# Shaping an antibody against DNA polymerase III subunit chi

A tyrosine sits on a strand of DNA polymerase III subunit chi from Neisseriales, near a helix rich in arginine. Together with neighbouring loops, they form the site that this antibody Fv is designed to cover. All structures and outcomes here are computed, and none comes from a measurement.

Target sequence: MTQIDFYHHVADPAGFACRLAATVIRHGERLTVLLADEAALAGFDTRLWSFPPQGFVPHVRLDDPLAAETPVLLTTALPATPVTGVLLNLSLGEPANFTAYPRILEIVGEDDAQLARARDVARAYKRAGLDTTYHDMAGR

Starting design: VH: QVQLVQSGAEVKKPGASVKVSCKASGYRFRYSFMNWVRQAPGQGLEWMGEIAAAGGDTYYDEKFQGRVTMTRDTSISTAYMELSRLRSDDTAVYYCARSGLSQDGSFDYWGQGTTVTVSS VL: DIQMTQSPSFLSASVGDRVTITCRASQSIYSYLAWYQQKPEKAPKRLIYKASNLASGVPSRFSGSGSGTEFTLTISSLQPEDFATYYCQQSKGYPTTFGQGTKLEIK

Numbering runs sequentially along each chain, without an antibody scheme. Binder residues are marked VH or VL, and unmarked residues belong to the target.

## 1. VH L101→R and VH S102→F

In CDR-H3, VH L101 and VH S102 both rest against that tyrosine, Y134, and the leucine's backbone hydrogen-bonds to it. What happens when they become arginine and phenylalanine?

The candidate ranks far lower than the start, and no reliable pose emerges. The added charge or bulk may fit poorly, but neither change can be blamed alone.

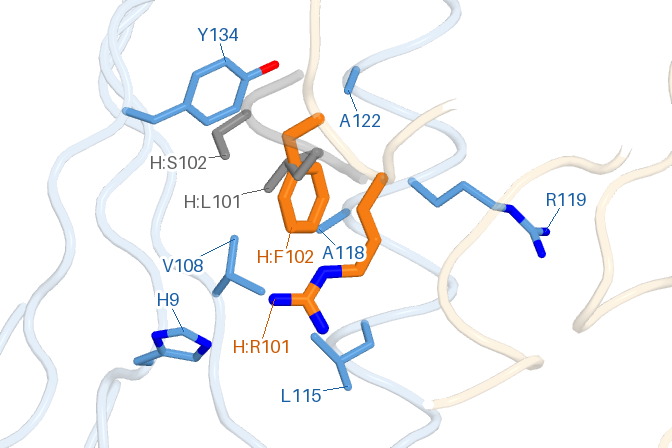
VH L101→R and VH S102→F near L115, R119 and Y134, with old side chains gray, new ones orange and target residues blue. The close-ups each come from a single predicted structure, whose polar contacts are dashed; some don't hold up in repeat predictions, and the text doesn't count them.

## 2. VH Y31→K

VH Y31, in CDR-H1, lies against H9 and L115 and hydrogen-bonds to E110. How does lysine compare?

The modelled interaction gets much weaker, and the antibody's placement becomes uncertain. Lysine could in principle pair with E110, but it probably cannot replace the ring's broad packing surface.

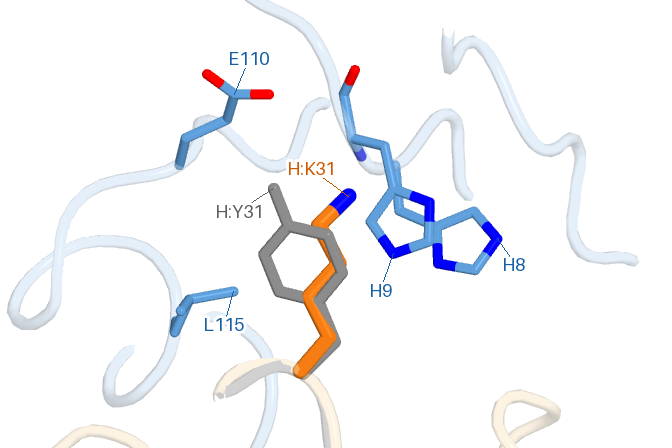
VH Y31→K laid onto the earlier pose, beside H9, E110 and L115.

## 3. VL Y32→N

In CDR-L1, VL Y32 leans on K126. What does the smaller asparagine do here?

This candidate is expected to be a much weaker binder, so the start remains the running best. There is no dependable pose to inspect, though an aromatic ring plausibly covers lysine's long carbon chain better than a short amide can.

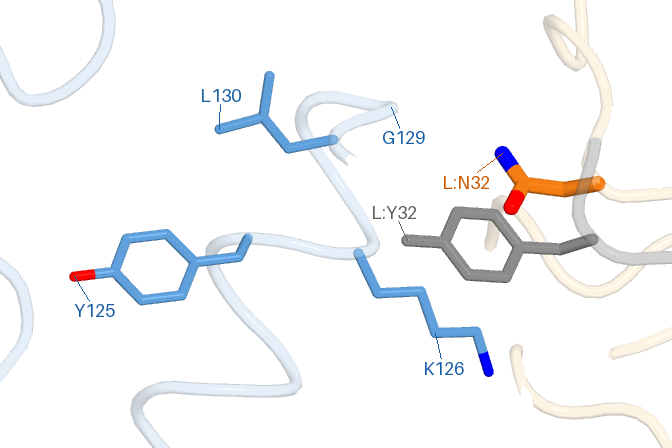
VL Y32→N near Y125, K126 and G129.

## 4. VL Y94→E

VL Y94, in CDR-L3, both packs against R123 and hydrogen-bonds to it. What comes of trading the ring for glutamate?

The candidate ranks far higher and becomes the running best. VL E94 forms salt bridges with R123 and R127, which suggests that these arginines, a helical turn apart, are better served by a negative charge than by a ring.

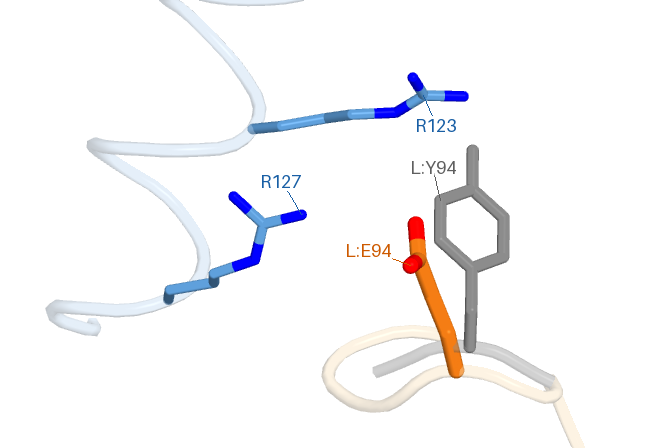
VL Y94→E beside R123 and R127.

## 5. VL S91→G

VL S91, also in CDR-L3, hydrogen-bonds to K126 through its backbone. What if glycine takes its place?

The modelled interaction gets much weaker, with no trustworthy pose, and serine stays. Glycine has the backbone atoms for the same bond, so the likelier problem is that its flexibility unsettles the loop.

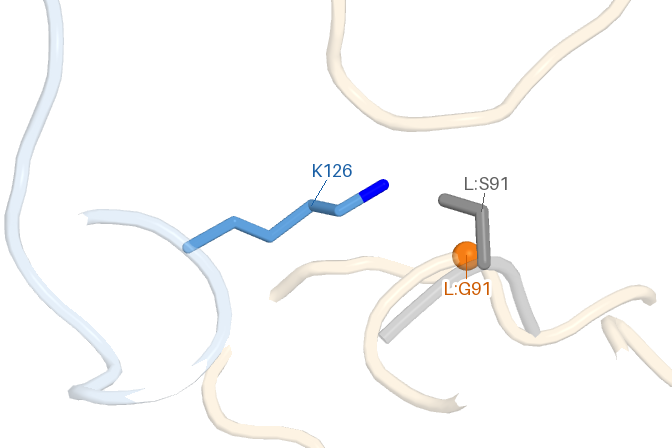
VL S91→G beside K126.

## 6. VH A54→D

In the running best, VH A54 of CDR-H2 sits against D112. How does aspartate fare there?

It ranks far lower and is dropped. The complex cannot be placed with confidence, but repulsion between the new carboxylate and D112 is a reasonable explanation. The helix that carries the arginines is acidic at this end.

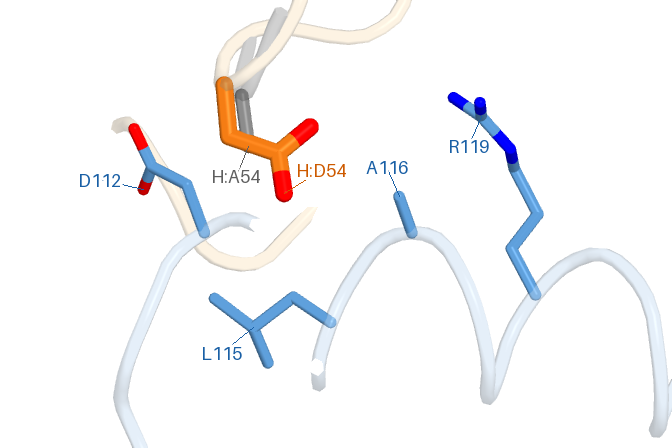
VH A54→D laid onto the earlier pose, near D112, L115 and R119.

## 7. VH F33→I and VH L101→Y

VH F33, in CDR-H1, contacts R119, while VH L101 touches A118 and Y134 and makes a backbone hydrogen bond to the latter. What do isoleucine and tyrosine bring to these positions?

The candidate is expected to be a weaker binder, and neither change is kept. VH I33 still meets R119, but VH Y101 finds no consistent contact, and VH Q103 replaces VH S102 against Y134. Losing the leucine's contacts may be the cost, though the paired changes leave that open.

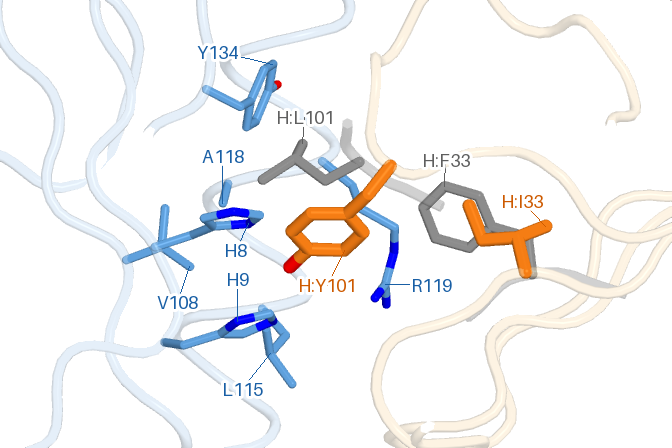
VH F33→I and VH L101→Y near A118, R119 and Y134.

## 8. VH G105→Q

VH G105, in CDR-H3, only grazes K126. What follows from giving it a glutamine side chain?

The candidate ranks lower, so glycine stays. The glutamine merely brushes R123 and K126. Other VH residues gain contacts with R119 and R123, but VH L101 stops packing against A118 and Y134, hinting that the extra bulk shifts the loop.

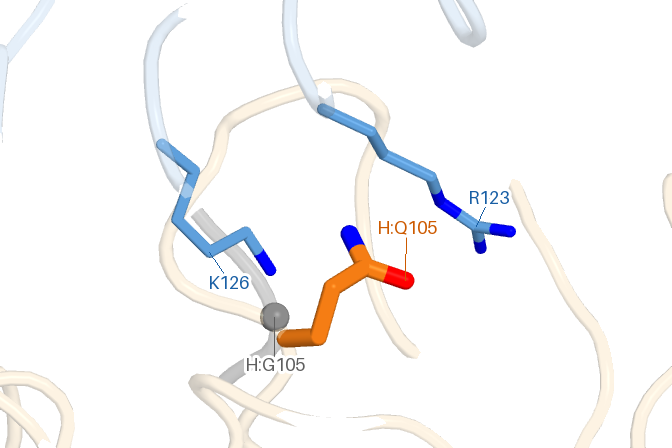
VH G105→Q near R123 and K126.

## 9. VH A52→L and VL G93→D

VH A52, in CDR-H2, scarcely reaches R119, and VL G93, in CDR-L3, has no regular partner. How do leucine and aspartate compare?

The modelled interaction gets stronger, and both changes enter the running best. VH L52 settles against A116, while VL D93 lightly touches R127. Elsewhere, VH R28 hydrogen-bonds to H9, VH D57 meets R119 and VL K50 forms a salt bridge with D131, although VH L101 loses its packing with A118 and Y134. Added nonpolar contact and complementary charge could both contribute.

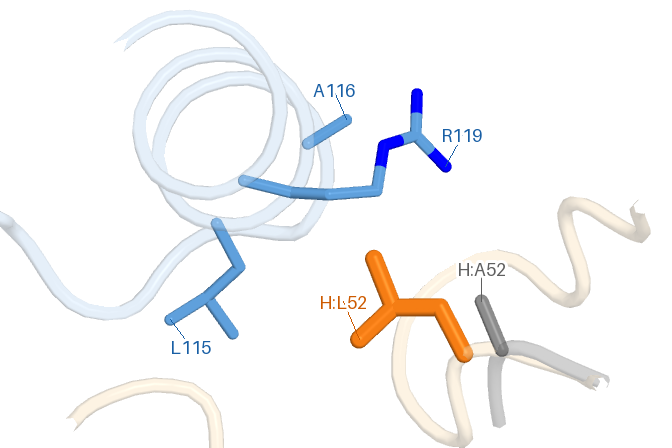
VH A52→L near L115, A116 and R119.

## 10. VL Y30→V

VL Y30, in CDR-L1, covers A128 and G129, where the helix gives way to a loop. What is the effect of valine?

The candidate ranks lower and is set aside. Valine reaches G129 but not A128, and among several shifts elsewhere, VH R28 loses its hydrogen bond to H9. Valine seems too short to span this patch.

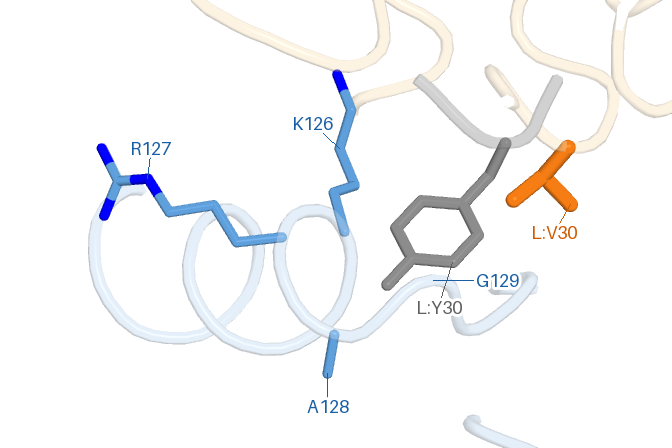
VL Y30→V near R127, A128 and G129.

## 11. VL D93→N

VL D93 makes only glancing contact with R127. What happens when asparagine removes its charge?

The ranking is essentially unchanged, and the running best keeps aspartate. Asparagine touches R127 just as lightly, so charge here appears to matter little at this stage.

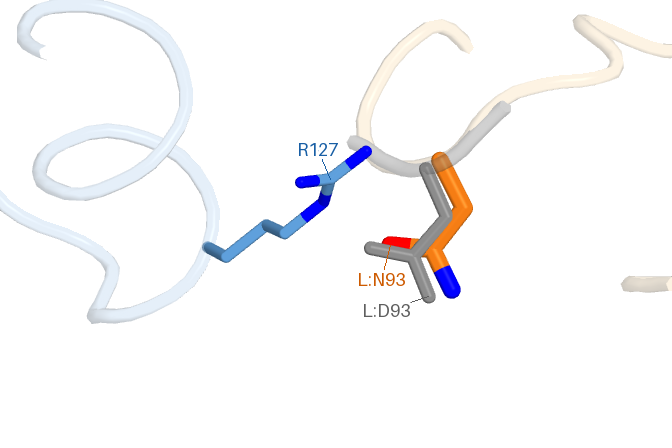
VL D93→N beside R127.

## 12. VH S102→L

VH S102 rests against Y134. How does leucine fare in its place?

This candidate is expected to be a stronger binder and becomes the running best. VH L102 contacts F6, H8, A118 and Y134, and it takes over the backbone hydrogen bond to Y134 from VH L101. It probably fills a largely nonpolar hollow between strands and helix that serine leaves open.

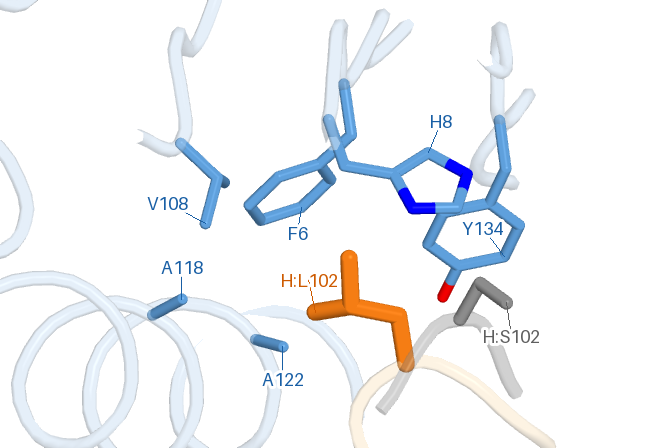
VH S102→L among F6, H8, A118 and Y134.

## 13. VH G100→K and VL Y30→W

VH G100, in CDR-H3, has no lasting target contact, while VL Y30 covers A128 and G129 and now hydrogen-bonds to the backbone of R127. What if they become lysine and tryptophan?

The candidate ranks higher, and both changes carry forward. Tryptophan repeats the tyrosine's contacts, lysine finds no steady partner, and VH L102 loses its backbone bond to Y134. These contacts do not explain the gain, and neither change can take sole credit.

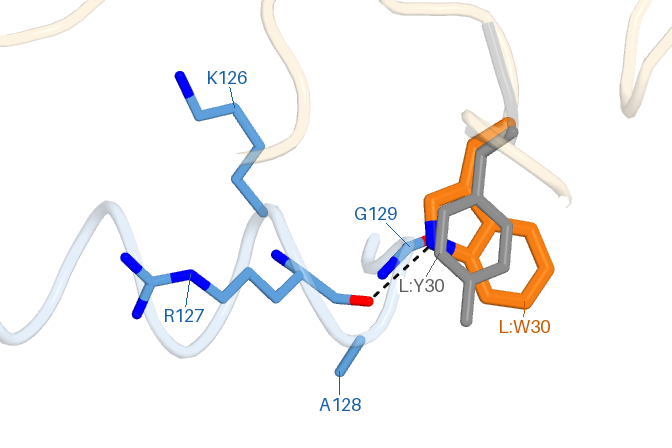
VL Y30→W near R127, A128 and G129.

## 14. VL S91→D

VL S91 still holds K126 through a backbone hydrogen bond. What does aspartate do so near a lysine?

The modelled interaction stays about the same, and serine is retained. The backbone bond persists without a new salt bridge, and VH Q103 gains contact with Y134. Taken with the glycine result, this suggests that a side chain here mainly supports the loop's shape.

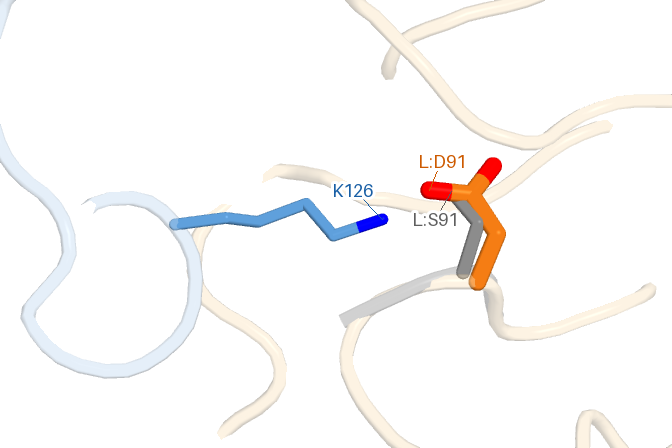
VL S91→D beside K126.

## The resulting design

Candidate 13 is the overall best, ranking far higher than the start with a confidently predicted interface. It carries VH A52→L, VH G100→K, VH S102→L, VL Y30→W, VL G93→D and VL Y94→E.

Final design: VH: QVQLVQSGAEVKKPGASVKVSCKASGYRFRYSFMNWVRQAPGQGLEWMGEILAAGGDTYYDEKFQGRVTMTRDTSISTAYMELSRLRSDDTAVYYCARSKLLQDGSFDYWGQGTTVTVSS VL: DIQMTQSPSFLSASVGDRVTITCRASQSIWSYLAWYQQKPEKAPKRLIYKASNLASGVPSRFSGSGSGTEFTLTISSLQPEDFATYYCQQSKDEPTTFGQGTKLEIK

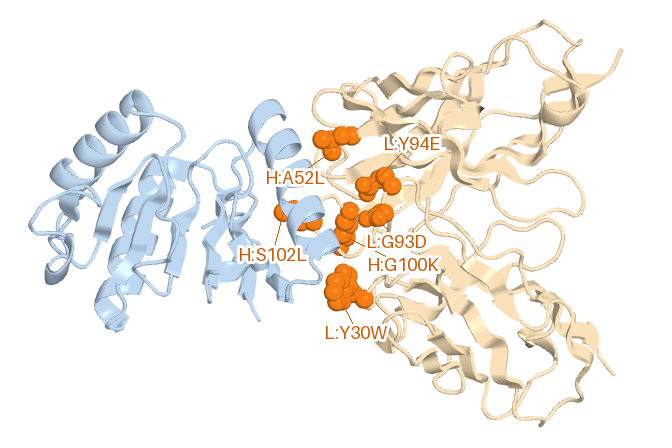
The final complex, with the target pale blue, the binder pale orange and side chains that differ from the start as orange spheres.

## What this target wants

The predictions favor acidic side chains facing the helix's arginines. The clearest case is VL E94, which bridges R123 and R127. In the final model, VH E50 also pairs with R123, VH D57 with R119 and VL D93 with R127, although asparagine does about as well at that last position when tried. The acidic D112 and D136 instead meet VH R30 and VH R28.

For packing, the predictions favor leucine at VH 102, between F6, H8, A118 and Y134, while VH F33, VH L52 and VH L101 line the helix. They also favor aromatic rings at VH 31 against H9 and L115, at VL 32 against K126, and at VL 30 over A128 and G129.

They argue against replacing those three rings with small or flexible side chains, and against aspartate at VH 54, glycine at VL 91 and glutamine at VH 105. Replacing VH L101 with arginine or tyrosine also looks unfavorable, though each appears only alongside another change.